The starting design is a 63-residue minibinder with three helices. Its target is a mycothiol-dependent maleylpyruvate isomerase metal-binding domain-containing protein from Actinomycetes.

Target: MINRIDSAIDVTAAIVEGIHADQLPAPSLCSGWDNRFELNHLVGGMRIFAGELSGASVDRDHHDDWLGADHHAAFKTAAELDRAAWHRPDALHTTVHLGFGRVPGHLAALIHLTEVVVHGVDLAVTTGQEELVDQRQCAELLDTMRDMDFGAFRRPGMFGPELAAPDGVAAHWRLLAFVGRDFGDTWMGSRIG

Starting design: SSSNISNPALIIVLYPILTYIPDKEKILKILKDVLKELKEKGGDPDDIEFLEDVVENFEKIVQ

Co-folded model of the target and the binder:
Amino acid sequence: MINRIDSAIDVTAAIVEGIHADQLPAPSLCSGWDNRFELNHLVGGMRIFAGELSGASVDRDHHDDWLGADHHAAFKTAAELDRAAWHRPDALHTTVHLGFGRVPGHLAALIHLTEVVVHGVDLAVTTGQEELVDQRQCAELLDTMRDMDFGAFRRPGMFGPELAAPDGVAAHWRLLAFVGRDFGDTWMGSRIG
Amino acid sequence: SSSNISNPALIIVLYPILTYIPDKEKILKILKDVLKELKEKGGDPDDIEFLEDVVENFEKIVQ
């Protein structure tokens, strides 16, 4: 688990480094969001989880402005704190206090891995950096998620229905199709072949 | 009151809903609908108890 989080941070860090400030207002793959909102969410999550694991809980809301004026510096700082926190000996046994409840460390790690990978892939697609996506990482996460029961959670306002993915579609598109991201026709028209 | 969640999908789906949507009344409606479905389909008692606690916390906030 910790090695998967490290690899996810490394891949997503490379993608974030390539995001220019003028790409932040563009629509994200998350319906109703722009790239700035999605990146801010990712950074805020990294800061909140790192604080909970290290015993230095932040008194900031997930909706706060975590990016400020320099999204590269904000992500870099969050990634350094996040990596250090997950490498603590007791990270997977630490209770993480989220605003909605208490989560055991091993489930918190699974949430965090999913958030770092999926939001990283979203940003890679919308910023033209799909070549940086780790296809093996996406395939491994998809296999992990397919062992779970999403049936009750495939509903309006949560996960959308799983989209059909044609044969030969890259693993990152199959992962996004599984989580029901709204792409319009982008992945179906440009990813077959 | 246990934190022993049996289905990790519950947490993966709930986290983005609970952390991104500013309208807490909208969140509460979604959570109640999911809780109703889990109870009707005989979901795991620990998952139901976790979601009941989340719903109760949000009910206090929106009052």
């Amino acid at each position: 688990m910790i090695n998967r989080i490290d690899s996810a941070i490394d891949v997503t860090a490379a993608i974030v480094e390539g995001i220019h400030a003028d790409q932040l207002p563009a629509p994200s793959l998350c319906s109703g969001w722009d790239n700035r909102f999605e990146l801010n969410h990712l950074v805020g999550g990294m800061r909140i989880f790192a604080g909970e694991l290290s015993g230095a809980s932040v008194d900031r809301d997930h909706h706060d402005d975590w990016l400020g004026a320099d999204h590269h510096a904000a992500f870099k700082t969050a990634a350094e704190l996040d990596r250090a926190a997950w490498h603590r000996p007791d990270a997977l046994h630490t209770t993480v206090h989220l605003g909605f409840g208490r989560v055991p460390g091993h489930l918190a790690a699974l949430i965090h891995l999913t958030e770092v990978v999926v939001h990283g892939v979203d940003l890679a697609v919308t910023t033209g950096q799909e070549e940086l996506v780790d296809q093996r990482q996406c395939a491994e996460l998809l296999d992990t998620m397919r062992d779970m029961d999403f049936g009750a959670f495939r509903r309006p306002g949560m996960f959308g229905p799983e989209l059909a993915a044609p044969d030969g579609v890259a693993a990152h598109w199959r992962l996004l199709a599984f989580v029901g991201r709204d792409f319009g026709d982008t992945w179906m028209g440009s990813r077959i072949g | 009151s246990s934190s022993n969640i049996s289905n990790p999908a519950l947490i993966i789906v709930l986290y983005p809903i609970l952390t991104y949507i500013p309208d807490k009344e909208k969140i509460l409606k979604i959570l109640k609908d999911v809780l109703k479905e889990l109870k009707e389909k005989g979901g795991d008692p620990d998952d139901i108890e976790f979601l009941e606690d989340v719903v109760e916390n949000f009910e206090k906030i929106v009052q």

The binder's first helix supplies most of the interface. Its A9, L10, I12 and V13 cover a hydrophobic patch around target F150 and F153, while Y15 hydrogen-bonds to target H62, and Y20 to target E115 and H119. The second helix lies against target M158, and the third against target F100.

All structures and binding changes here are a model's predictions, not measurements. Each mutant is made from the incumbent, the best design so far, and compared with it. Substitutions always belong to the binder.

Q: What does V34E do in the second helix?

A: Predicted affinity is far lower. V34 rests against target F153 and M158, and with glutamate there the binder cannot be placed reliably. Burying a charge among these nonpolar groups is the likely cost.

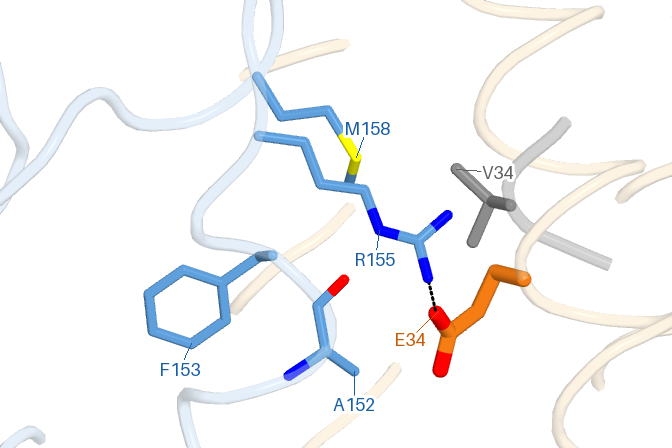
V34E, with the old side chain gray, the new one orange, and target A152, F153, R155 and M158 blue. Throughout, dashed lines are the polar contacts of just the one model drawn; the text counts only contacts that most of the models share.

Q: How does N7K+F50W fare?

A: The calculation disfavors it. Loop residue N7 originally hydrogen-bonds to the backbone of target D149, and F50, in the third helix, meets target F100. The mutant's placement is uncertain, and neither substitution can be blamed separately.

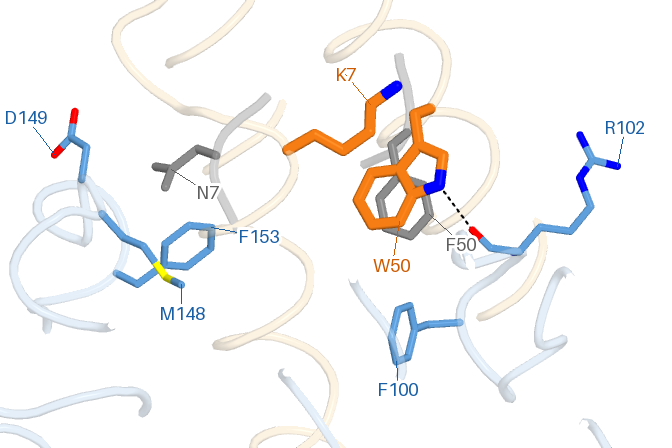
N7K+F50W, with target F100, R102 and D149.

Q: What happens when I12F enlarges a side chain in the first helix?

A: Predicted affinity is about the same, so the incumbent stays. The ring keeps isoleucine's contacts with target L110, M148 and F150 and adds I111, T114 and M145. Binder V13 and I17 lose contacts, however, which may cancel the gain.

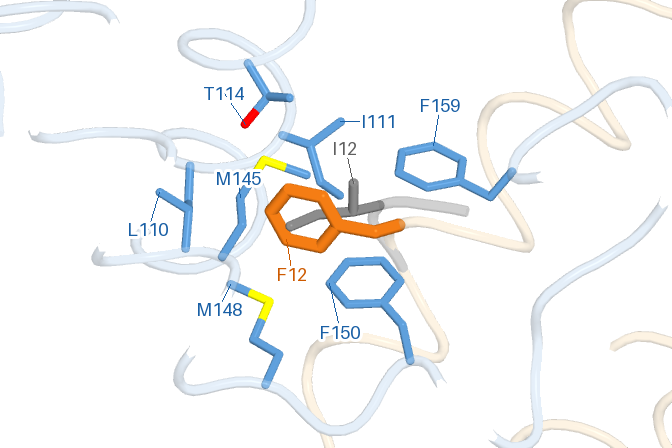
I12F among target L110, I111, T114, M145, M148 and F150.

Q: And L10E+F50M?

A: This mutant is far inferior by the score, and no dependable complex emerges. In the incumbent, L10 touches target F153 and F50 touches target F100. A charge beside the first ring or poorer packing against the second could be responsible.

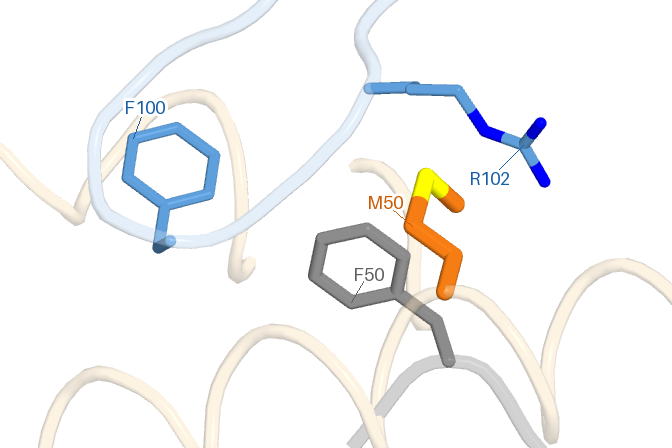
F50M, with target F100 and R102.

Q: What does N7E do on its own?

A: The predicted effect is strongly negative, with the binding arrangement unresolved. Unlike asparagine, a glutamate side chain cannot donate a hydrogen bond to the backbone of target D149, and that aspartate may also repel it.

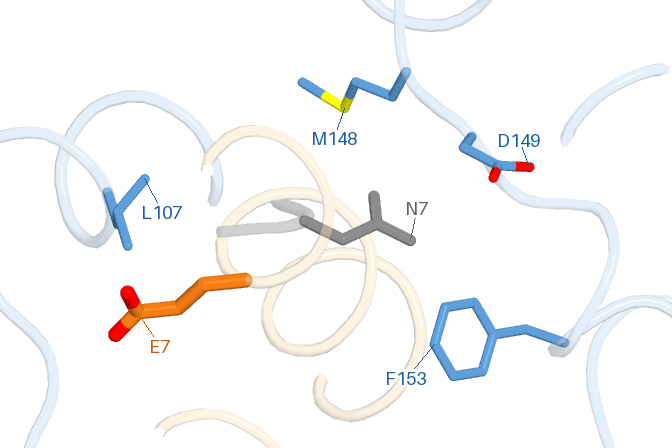
N7E, with target L107, M148, D149 and F153.

Q: Does V54I, in the third helix, make a difference?

A: The predicted effect is roughly neutral, and valine stays. Both side chains lean on target F100, and the extra carbon finds no new partner.

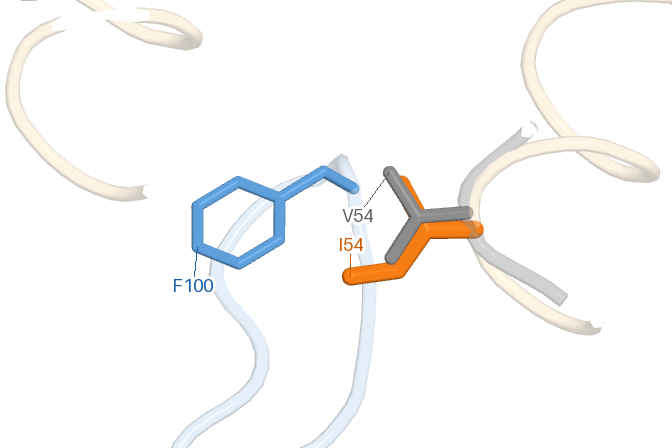
V54I beside target F100.

Q: What follows from I11A in the first helix?

A: Predicted affinity is higher, and this mutant becomes the incumbent. Alanine still reaches target I111, but the preceding loop changes partners. Binder N4 and I5 gain hydrogen bonds to target R102, I5 trades target L107 for V103, and N7 releases target D149. The smaller side chain may give the loop room to settle differently.

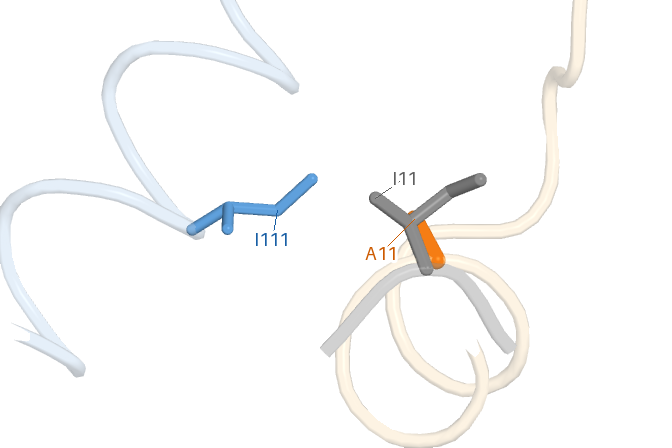
I11A beside target I111.

Q: With A11 in place, how does L14W+I30Q compare?

A: It is heavily disfavored by the calculation. L14 sits against target F100, while I30 only grazes target R155 and G157. Tryptophan may crowd the interface, or glutamine may disturb nonpolar packing, but there is no trustworthy mutant structure to decide between them.

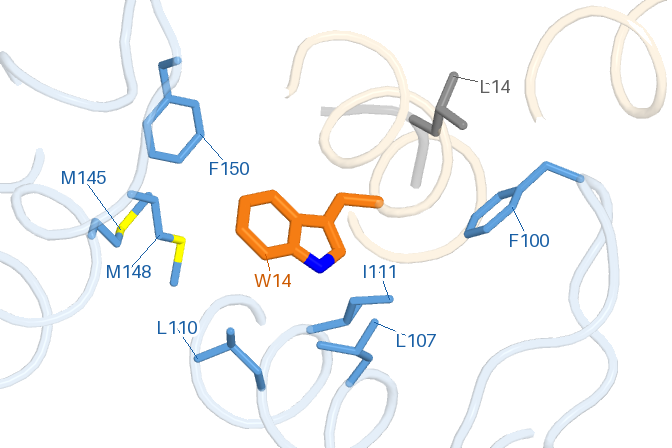
L14W laid onto the earlier design's pose, with target F100, L107 and I111.

Q: What about L10K+V34A?

A: Predicted affinity is much lower, and the model cannot settle on a placement. L10 covers target F153 and V34 covers target M158, so charging one and shortening the other plausibly erodes the same hydrophobic patch.

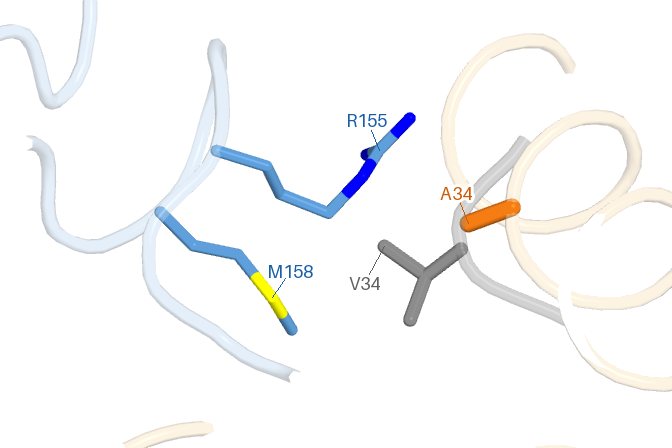
V34A laid onto the earlier design's pose, with target R155 and M158.

Q: How does the first helix respond to A9V?

A: The mutant is inferior by the score. Valine retains alanine's contacts with target F150 and F153 and adds M148 and D149, but binder P8 loses target M148. The branched side chain may displace its neighbor, and it also suits a helix less well.

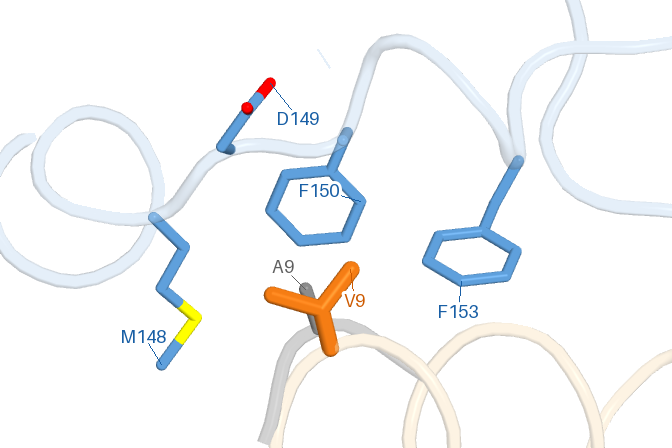
A9V, with target M148, D149, F150 and F153.

Q: What comes of P16H+E37I?

A: The pair is favored by the calculation and carried forward. P16, in the first helix, has no consistent partner, whereas histidine hydrogen-bonds to target E115 and touches F159. In the second helix, I37 replaces a salt bridge to target R155 with packing against target A152, R155 and M158. The loop's hydrogen bonds to target R102 disappear. Removing a helical proline, adding a polar bond and extending nonpolar contact could each contribute.

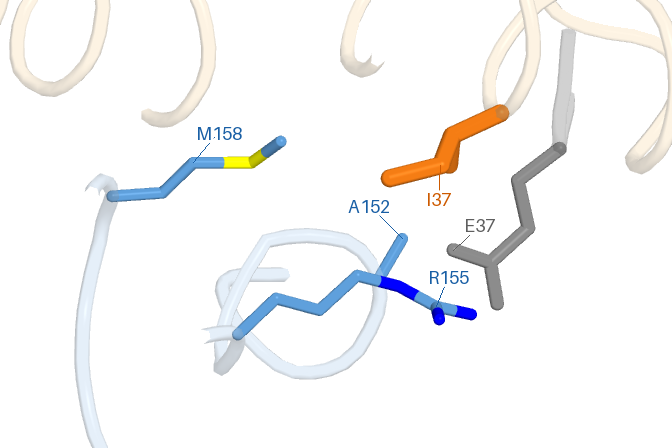
E37I, with target A152, R155 and M158.

Q: Where does I21T+I30L take this incumbent?

A: The predicted effect is positive, and both substitutions are kept. Loop residue 21 still brushes target H63 but leaves G157, while residue 30 keeps target G157 and leaves M158. Binder I37 gains target F153, as I12 and H16 lose target F159. These small shifts do not clearly explain the improvement.

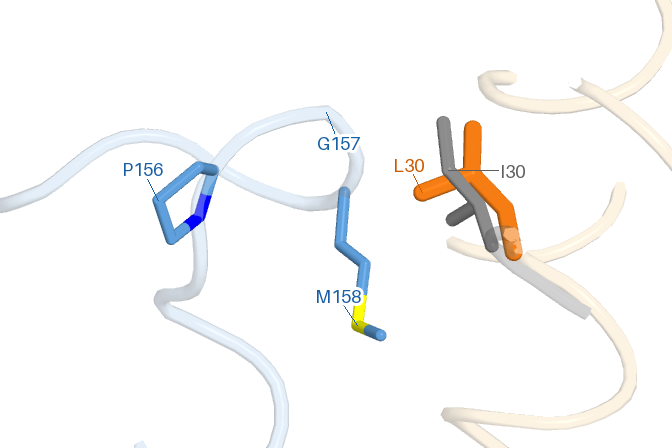
I30L, with target P156, G157 and M158.

Q: N7 now only skims target L107 and F153, so what does N7F do?

A: It makes predicted affinity far lower. The ring settles on target L107, and a few contacts form elsewhere, but binder I5, A9 and A11 lose target V103, D149 and I111, respectively. Asparagine may matter more for shaping the entry to the first helix than for touching the target.

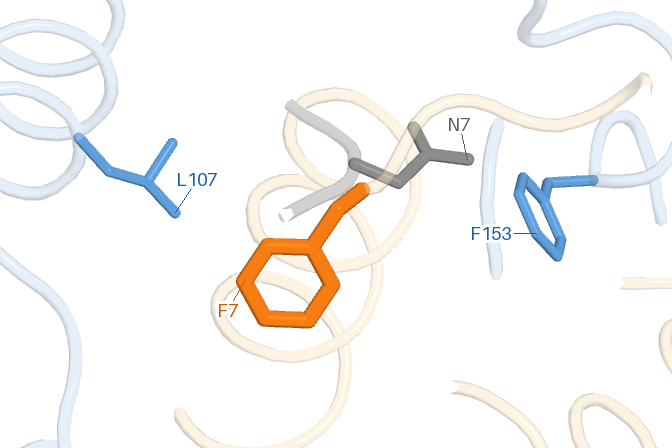
N7F, with target L107 and F153.

Q: How does the combination N7F+T19S behave?

A: It is far inferior to the incumbent by the score. F7 finds no lasting partner. At the other end of the first helix, T19 touches target H62 and makes a backbone hydrogen bond to target H63, whereas serine meets target W33 instead. Binder H16 also loses the incumbent's bond to the backbone of target M158. Since N7F alone is so costly, serine's share is unclear.

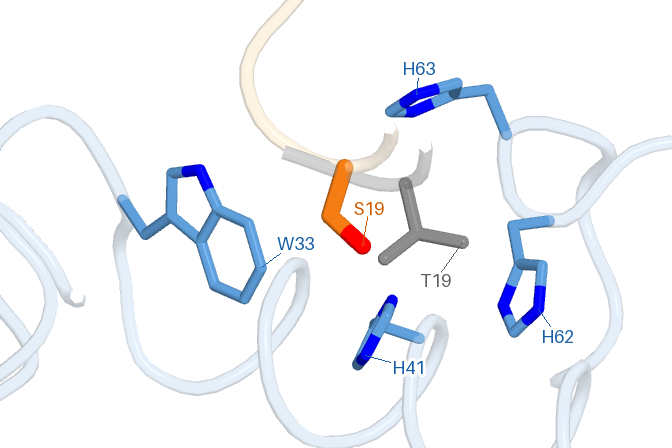
T19S, with target W33, H41, H62 and H63.

Q: What is the effect of I12F+T19S?

A: The predicted effect is negative. Phenylalanine again reaches more of the target, and serine here preserves threonine's contacts. Binder Y20 gains a hydrogen bond to target E115, but I5, A11 and V13 lose target V103, I111 and F150, respectively. The ring may unsettle its neighbors, though neither substitution is tested alone on this incumbent.

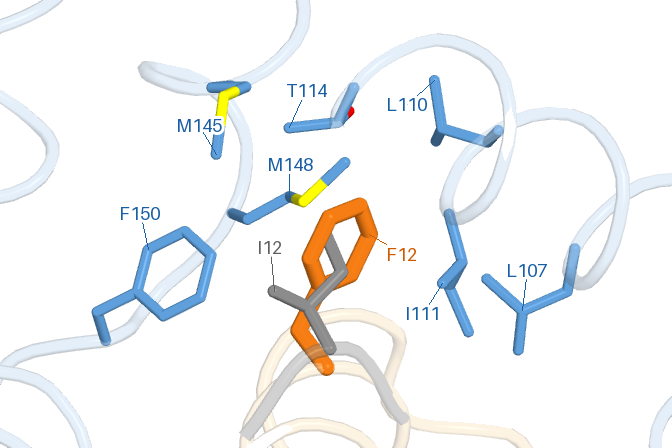
I12F among target L110, I111, T114, M145, M148 and F150.

The best design overall carries I11A+P16H+I21T+I30L+E37I. Its interface is confidently modelled, and its predicted affinity is far higher than the starting design's.

Final design: SSSNISNPALAIVLYHILTYTPDKEKILKLLKDVLKILKEKGGDPDDIEFLEDVVENFEKIVQ

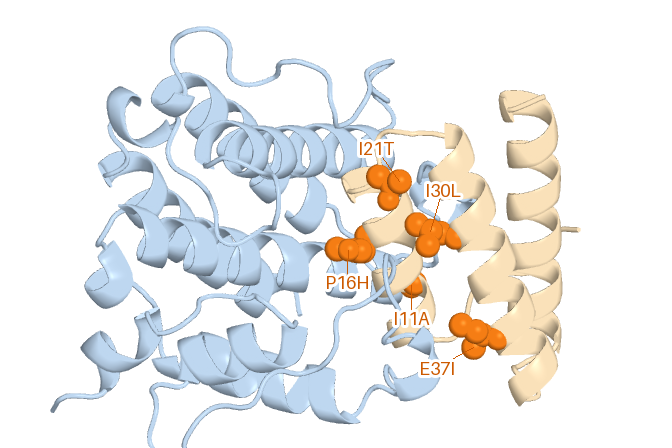
The final complex, with the target pale blue, the binder pale orange and the substituted side chains as orange spheres.

Against this target, the predictions favor a first helix that lays hydrophobic side chains along the surface: L10, I12 and V13 around target F150 and F153, and L14 and L18 on target F100, joined there by binder F50 and V54. Binder Y15, T19 and Y20 add hydrogen bonds to target histidines, although the tyrosines are never varied. Alanine is preferred to valine at binder position 9 and to isoleucine at 11.

On the second helix, the predictions favor nonpolar residues at 34 and 37, facing target F153 and M158. The support for binder I37 comes only jointly with H16, and that for T21 only with L30. The calculations argue against a charge at 34, and probably at 10, and against replacing N7, however slight its contact. Extra bulk at 12 or 54 brings no predicted gain, so judge a larger side chain by what its neighbors lose as well as by what it touches.